# Fitting a minibinder to topoisomerase II

The binder covers a stretch of β-sheet on topoisomerase II from Gammaproteobacteria, along with neighboring helices and loops. This surface offers backbone groups for hydrogen bonding and hydrophobic side chains interspersed with charged ones. The binder is a 91-residue miniprotein with three helices, a short strand and a long loop.

Target sequence: MKQFHFSISLTPQEFKLAYSGSVKHVIVLTDEGSRVQIPVMRLQPFLLPNGVFGRFRLIIDHNNKFVRLERL

Starting binder: MSEVDKLFDEAREFMKNTLDEIEKEKGDKLSKESKEIVESQKEKLENNDDIIFGYDEDDEPGEMTPADFKKSVKAIKKNFPKKFLEFLLSQ

Here is the predicted structure of the unmutated complex.
């Protein structure tokens, strides 16, 4: 299992971009130095009235397949 | 500076230039809300924020190789100007 740690800061207006189809994912720099892509709709469970904000952990397996995304 | 870091900076610079062009050419047509979105995005790009938008149709979260990021930069250059402007004008 590989783990990546990063911050997300997206406003509700930025989430509108995903619903309109104007954006598909975000690309973030992780604490580990890698860049990861996260489909914006995968962040929807964490959406609050003021957007998506906080620290996150991405977990992928040894075949580079998605396992889970956690808010810390 | 890694190849991925250089590609990230290239994409950021492209997006900043695109936003400047949108303001110059279409600024009079943008709502107050759309102008605020543009300024917020410029500020994120200028402050070396670690988040940029992507336009690939990949539904899986994952680590990006340099080849993945080259593809994403091409998709940003192809899609960001038109799709972001269409969004801004719809607000």
């Amino acid at each position: 299992m590989k783990q990546f740690h990063f911050s997300i800061s997206l406003t509700p207006q930025e989430f509108k971009l995903a619903y309109s189809g104007s954006v598909k994912h975000v690309i973030v720099l992780t604490d580990e130095g890698s860049r990861v892509q996260i489909p914006v709709m995968r962040l929807q469970p964490f959406l609050l009235p003021n957007g998506v904000f906080g620290r996150f952990r991405l977990i992928i397996d040894h075949n580079n397949k998605f396992v889970r995304l956690e808010r810390l | 500076m890694s190849e991925v870091d250089k590609l990230f900076d290239e994409a950021r610079e492209f997006m900043k230039n695109t936003l400047d062009e949108i303001e110059k050419e279409k600024g009079d047509k943008l709502s107050k809300e759309s102008k605020e979105i543009v300024e917020s995005q410029k500020e994120k790009l200028e402050n070396n924020d670690d988040i940029i938008f992507g336009y690939d149709e990949d539904d899986e979260p994952g680590e990006m190789t340099p080849a993945d990021f080259k593809k994403s930069v091409k998709a940003i250059k192809k899609n960001f100007p038109k799709k972001f402007l269409e969004f801004l004008l719809s607000q």

All structures and binding outcomes here are computed, and none has been measured. Each round changes the parent, meaning the best design so far, and is compared with it. Changes are always in the binder, and target residues are identified as such.

## 1. I37F

I37, in the second helix, rests against target Q13. What does a larger, aromatic side chain do here?

The change is predicted to be harmless but no help, so the parent stays. F37 reaches target E14 and L17 as well as Q13, which suggests that covering more surface is not enough by itself.

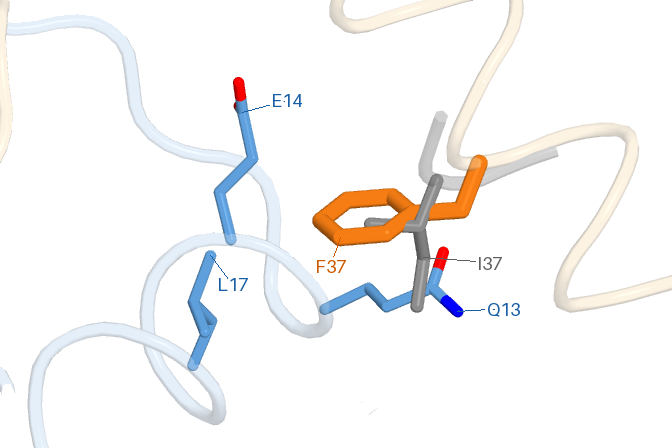
I37F beside target Q13, E14 and L17, with the old side chain gray, the new one orange and target residues blue. Dashes in these pictures mark polar contacts in a single prediction; the discussion ignores those that don't recur across predictions.

## 2. F8I/K44I

F8, in the first helix, lies against target R35. K44, in the second, hydrogen-bonds to the backbone of target S9 and forms a salt bridge with target E14. Can isoleucine serve at both positions?

This variant is expected to be a weaker binder. Both isoleucines still touch the target, but the lysine's polar bonds vanish, as do those from binder D5 to target R35 and binder Q41 to target E14. These losses are a plausible cause, though neither change is tested alone.

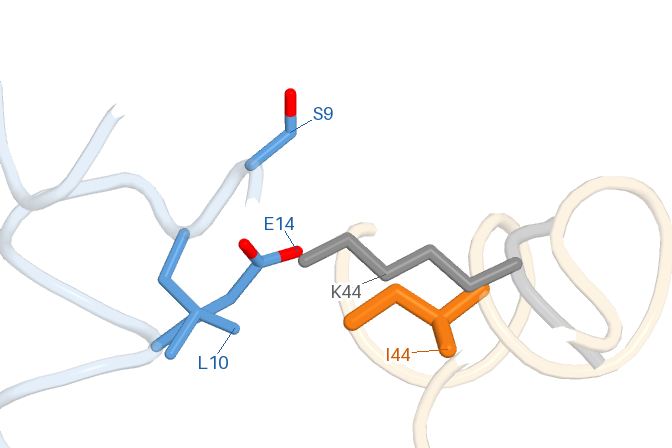
K44I with target S9, L10 and E14.

## 3. D50F/E60K

D50, in the strand, pairs its backbone with target L29, while loop residue E60 only grazes the surface around target Q37 and F66. How do phenylalanine and lysine compare?

The modelled interface deteriorates. K60 makes a backbone hydrogen bond to target Q37, but F50 gives up the pairing and finds little to touch. Loosening that end of the strand may be the cost.

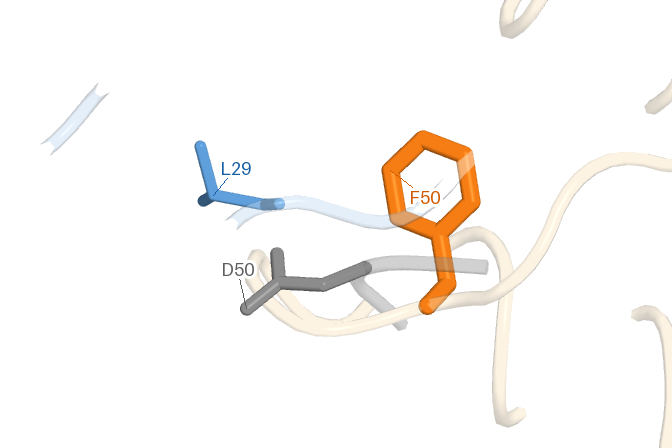
D50F next to target L29.

## 4. D56L/P61A

In the long loop, D56 leans on target H25, and P61 nestles among target P39, R42, L58 and F66. What happens with leucine and alanine?

Predicted binding is about the same, and neither change is kept. A61 retains only target L58 and F66, while binder L56 and D58 gain backbone hydrogen bonds to target H25, perhaps offsetting the lost packing.

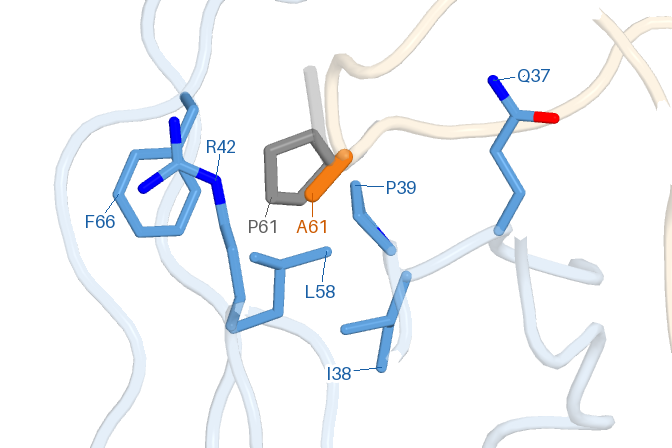
P61A among target Q37, I38, P39, R42, L58 and F66.

## 5. F53V/F69M

F53, in the strand, touches target E14, L17, V23 and V26, and F69, in the third helix, meets target I27. What follows from replacing both rings?

The result is expected to be a stronger binder and becomes the parent. V53 touches only target V23, M69 keeps target I27, and binder D50 picks up target V28. Less bulky side chains may let the strand settle more comfortably, but the credit cannot be divided between them.

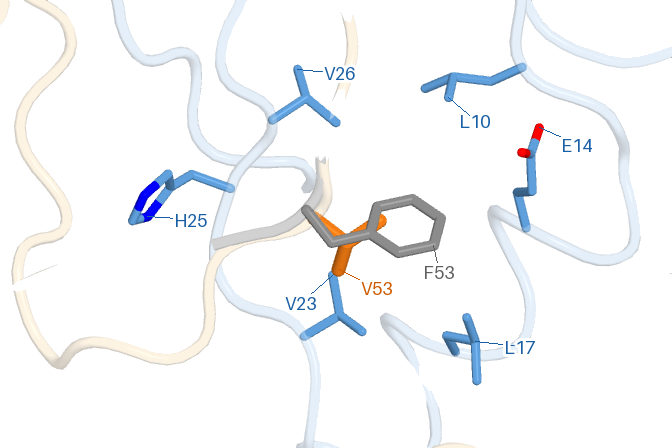
F53V with target L10, E14, L17, V23, H25 and V26.

## 6. Y55F/M64L

Loop residue Y55 lies on target S22 and V23. M64 contacts target I27, R35, V36 and Q37, and pairs its backbone with that arginine. Do two conservative changes matter?

By the model, they make little difference, and the parent stands. L64 reproduces the methionine's contacts, and F55 holds on to target S22. Position 64 appears to accept another hydrophobic side chain of similar size.

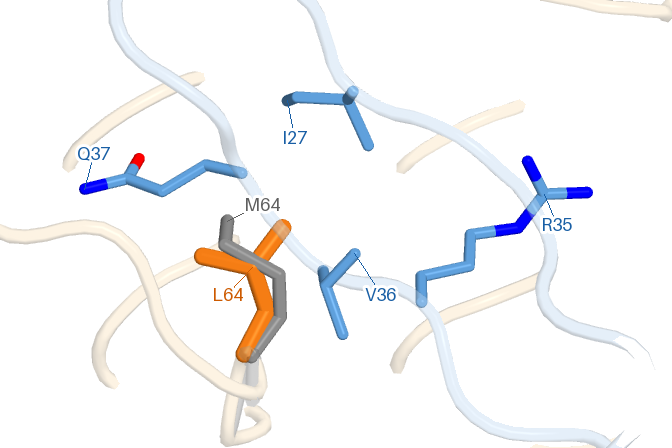
M64L against target I27, R35, V36 and Q37.

## 7. I51L/K83D

I51, in the strand, touches target V26, and K83, in the third helix, touches target S22. What comes of reshaping one and reversing the other's charge?

The pair is predicted to be harmless, with no gain to carry forward. L51 spreads across target I8, L10, V26 and V28, whereas D83 hardly reaches the surface. Contacts lost elsewhere may cancel the extra packing.

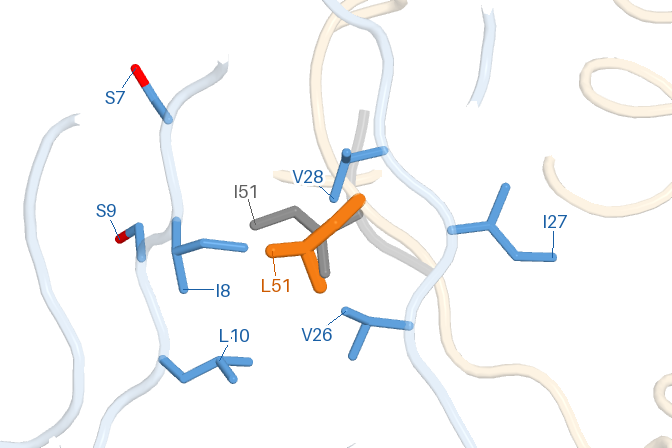
I51L with target S7, I8, S9, L10, V26, I27 and V28.

## 8. F8D/M69Q

F8 and M69 both cover target I27, and F8 also lies along target R35. Can polar side chains take over?

This design is less likely to bind, by the model. D8 and Q69 both leave target I27 and merely brush target R35, so the new acid gains no salt bridge. Uncovering the hydrophobic isoleucine is the likely penalty.

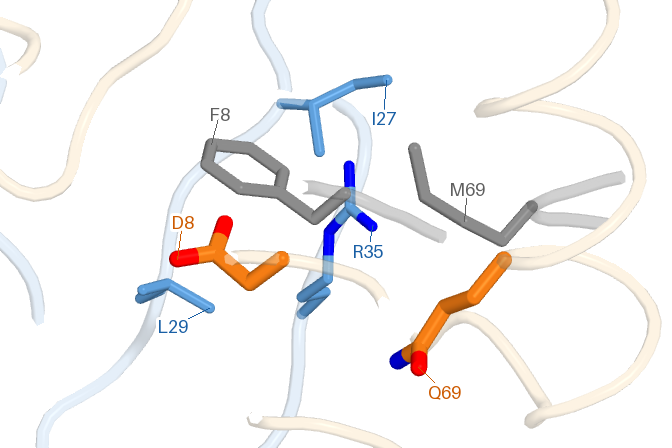
F8D/M69Q near target I27, L29 and R35.

## 9. F8Y

The ring of F8 sits against target I27 and R35. What does adding a hydroxyl do?

The modelled interface holds steady, and the parent keeps F8. Y8 touches the same two residues, so the ring probably supplies what matters and the hydroxyl adds little.

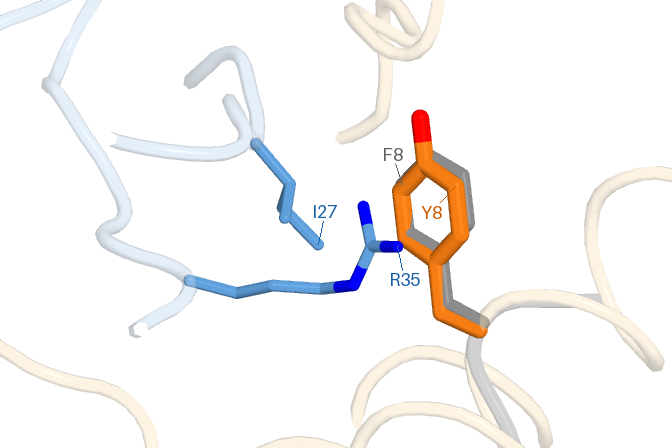
F8Y beside target I27 and R35.

## 10. G54T/Y55M

Just past the strand, G54 hydrogen-bonds to the backbone of target K24 and H25, and Y55 covers target S22 and V23. How do threonine and methionine fare?

The variant ties with the parent by the score and is set aside. Both new residues make only glancing contact, and the glycine's hydrogen bonds disappear. The contacts do not explain why this costs so little.

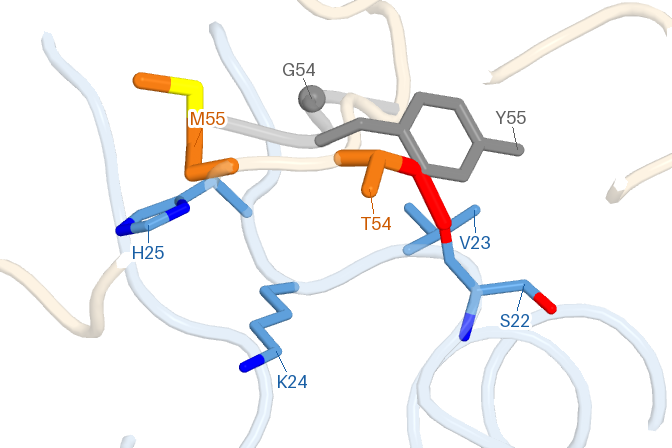
G54T/Y55M with target S22, V23, K24 and H25.

## 11. Y55M/P61K

Y55 rests on target S22 and V23, and P61 on target P39, R42, L58 and F66. What if methionine at 55 comes with lysine at 61?

The design is far less likely to bind, by the model, which cannot place it reliably enough to assign contacts. Y55M is tolerated in round 10, so suspicion falls on K61, which would bring a positive charge to a largely hydrophobic patch beside target R42. An effect of the combination remains possible.

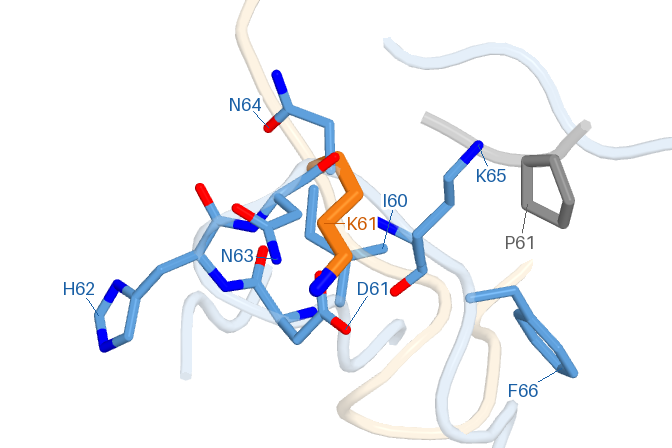
P61K, laid onto the parent's pose, with target I60, D61, H62, N63, N64, K65 and F66.

## 12. V53F/P61A

V53 touches target V23, and P61 occupies the patch around target F66. What happens when the ring returns at 53 and alanine replaces the proline?

Predicted binding barely moves, so the parent remains. F53 contacts target L10, E14, L17, V23 and V26, while A61 keeps only target F66. The two effects may balance, or valine may not be the source of the gain in round 5.

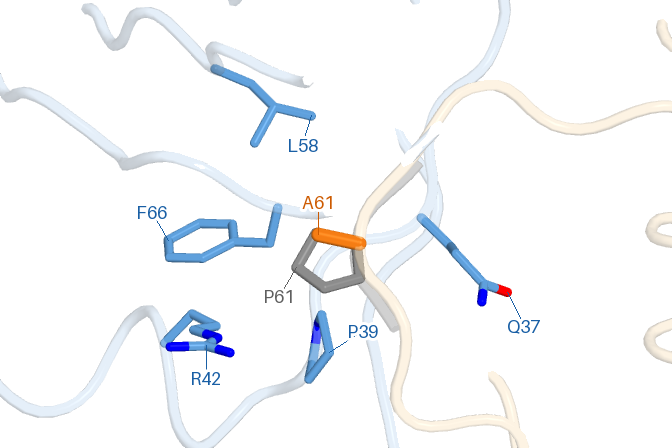
P61A with target Q37, P39, R42, L58 and F66.

## 13. I52L/E60D

I52 pairs its backbone with target I27, and E60 hydrogen-bonds to target Q37 and F66. Do their close chemical relatives behave differently?

The variant is neither superior nor inferior by the score and is not adopted. Yet L52 now faces target L10, E14 and V23, binder V53 pairs with the backbone of target K24 and H25, and D60 forms a salt bridge with target R42. The strand seems able to shift its alignment at little net cost.

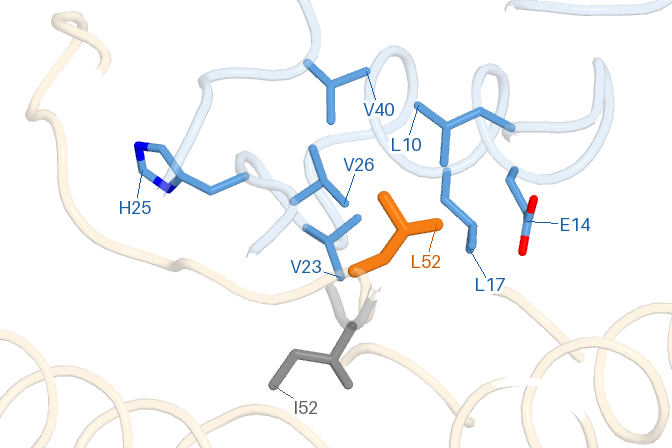
I52L among target L10, E14, L17, V23, H25, V26 and V40.

## 14. Y55T/P61D

Y55 contacts target S22 and V23, and P61's neighbors include target L58 and R42. How does threonine at 55 work with an acid near that arginine?

Together they are predicted to be harmful. D61 does form a salt bridge with target R42, but loses target L58. T55 hydrogen-bonds to target H25, while binder G54 loses its backbone pairing. The salt bridge may not repay the cost of putting a charge against hydrophobic residues, though T55 could share the blame.

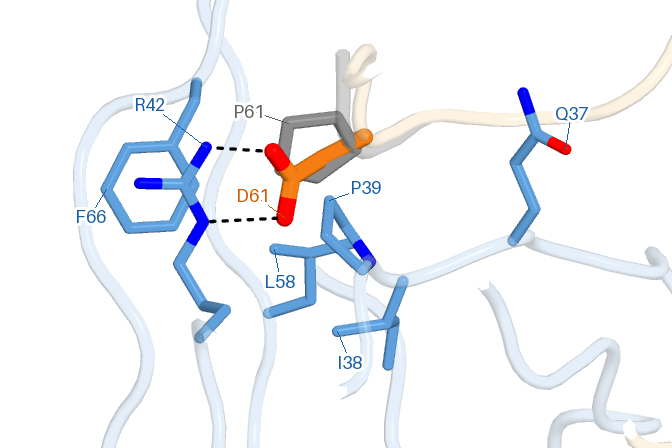
P61D beside target Q37, I38, P39, R42, L58 and F66.

## 15. Q41H/P61W

Q41, in the second helix, hydrogen-bonds to target E14, and P61 sits against target P39, R42, L58 and F66. What do aromatic rings bring to these sites?

The model expects a weaker binder. W61 keeps the proline's partners and adds target I38, while H41 touches target E14 without a hydrogen bond. Either the missing bond or the tryptophan's bulk could be responsible.

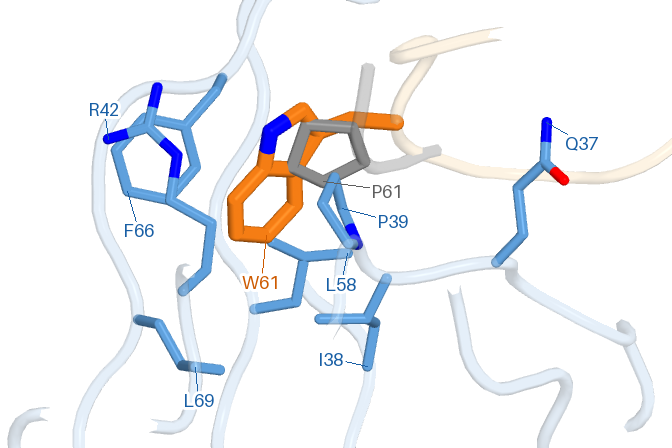
P61W with target Q37, I38, P39, R42, L58, F66 and L69.

## 16. I51M/P61A

I51 meets target V26, and P61 fills the patch by target F66. What results from lengthening the first and trimming the second?

The changes are predicted to be harmless, without displacing the parent. M51 reaches target I8, S9, L10, V26 and V28, and A61 touches just target F66. Alanine is again tolerated at 61, suggesting that a small, nonpolar residue is enough there.

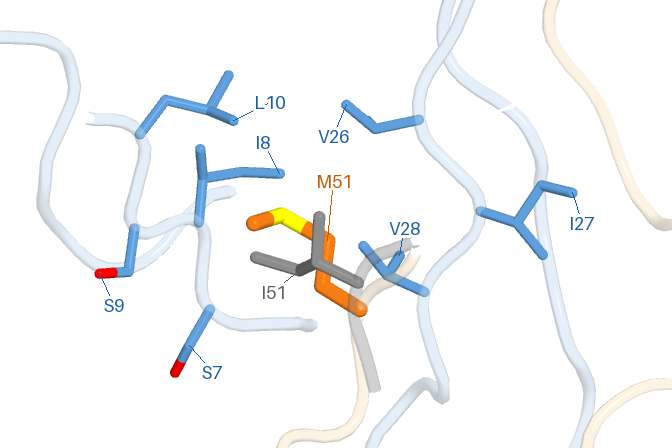
I51M against target S7, I8, S9, L10, V26, I27 and V28.

## 17. G62K

G62, in the long loop, pairs its backbone with target Q37. What happens when it acquires a long side chain?

The modelled interface improves, and K62 joins the parent. It preserves the pairing and also lies against target Q37. Binder Y55 gains a hydrogen bond to the backbone of target S22, and binder E57 a salt bridge with target K24. Since the lysine itself forms no salt bridge with the target, added packing or a less flexible loop is the likelier reason.

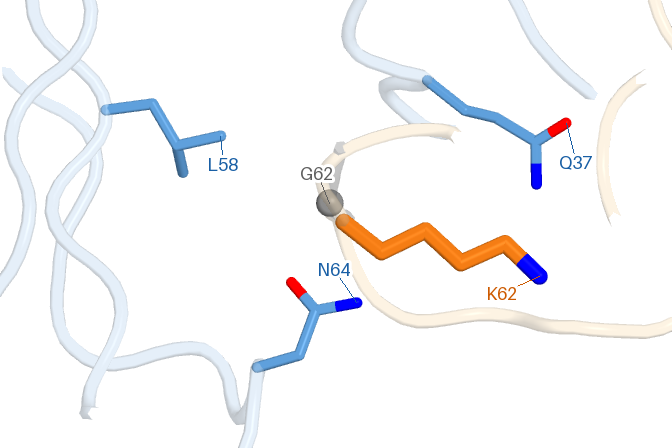
G62K with target Q37, L58 and N64.

## 18. F8Y/D58L

F8 covers target I27 and R35, and loop residue D58 makes a backbone hydrogen bond to target H25. How do tyrosine and leucine compare?

The variant is about as likely to bind as the parent, by the model, and is not kept. Y8 preserves the ring's contacts, and L58 lies across target H25, Q37, I38 and P39. Binder Y55 loses its bond to target S22, which may offset the added packing.

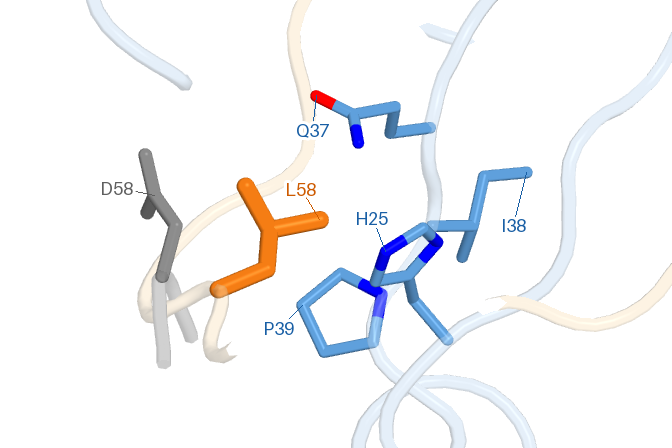
D58L near target H25, Q37, I38 and P39.

## 19. I37F/D50E

I37 touches target Q13, and in this parent D50 only skims target I27 and V28. What does phenylalanine at 37 do alongside a longer acid at 50?

The pair is predicted to be helpful, and both changes are kept. F37 spans target Q13, E14 and L17. E50 hydrogen-bonds to the backbone and side chain of target S9 and rests on target V26 and V28, while binder D49 pairs with target L29 and forms a salt bridge with target R35. I37F alone is neutral in round 1, which points toward the glutamate's extra reach, although that comparison uses a different parent.

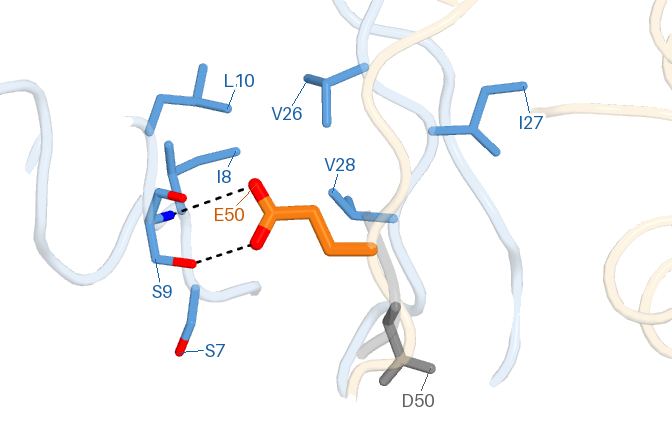
D50E with target S7, I8, S9, L10, V26, I27 and V28.

## The best design and what the target favors

The best design carries I37F/D50E/F53V/G62K/F69M. It is expected to be a far stronger binder than the start, and its interface is predicted with confidence.

Final binder: MSEVDKLFDEAREFMKNTLDEIEKEKGDKLSKESKEFVESQKEKLENNDEIIVGYDEDDEPKEMTPADMKKSVKAIKKNFPKKFLEFLLSQ

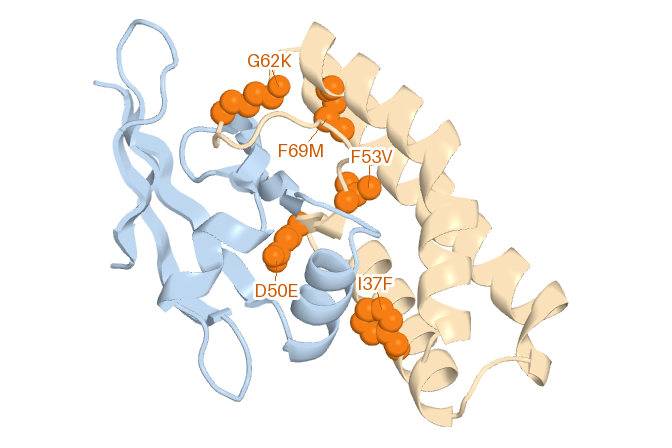
The final complex, with the target pale blue, the binder pale orange and side chains that differ from the start as orange spheres.

The predictions favor a binder that pairs backbone with backbone along two stretches. Binder D49, I51 and V53 pair with target L29, I27 and H25, an alignment shifted by one residue from the start, and binder K62 and M64 pair with target Q37 and R35. At 62, lysine is favored over glycine.

Around this framework, the model prefers hydrophobic cover for target I27: an aromatic ring at binder position 8, methionine or leucine at 64, and methionine at 69 together with valine at 53. Position 61 suits a compact, nonpolar proline or alanine against target F66. Binder F37, F84 and F87 cover target L17, while polar partners complete the interface: binder Q41 and K44 for target E14, binder E50 for target S9, and binder D5 and D49 for target R35.

The predictions argue against charged or very bulky residues at 61, small polar replacements at 8 and 69, phenylalanine at 50, and removing the polar bonds at 41 and 44, although each warning rests on paired changes. Extra contact alone often leaves predicted binding unchanged.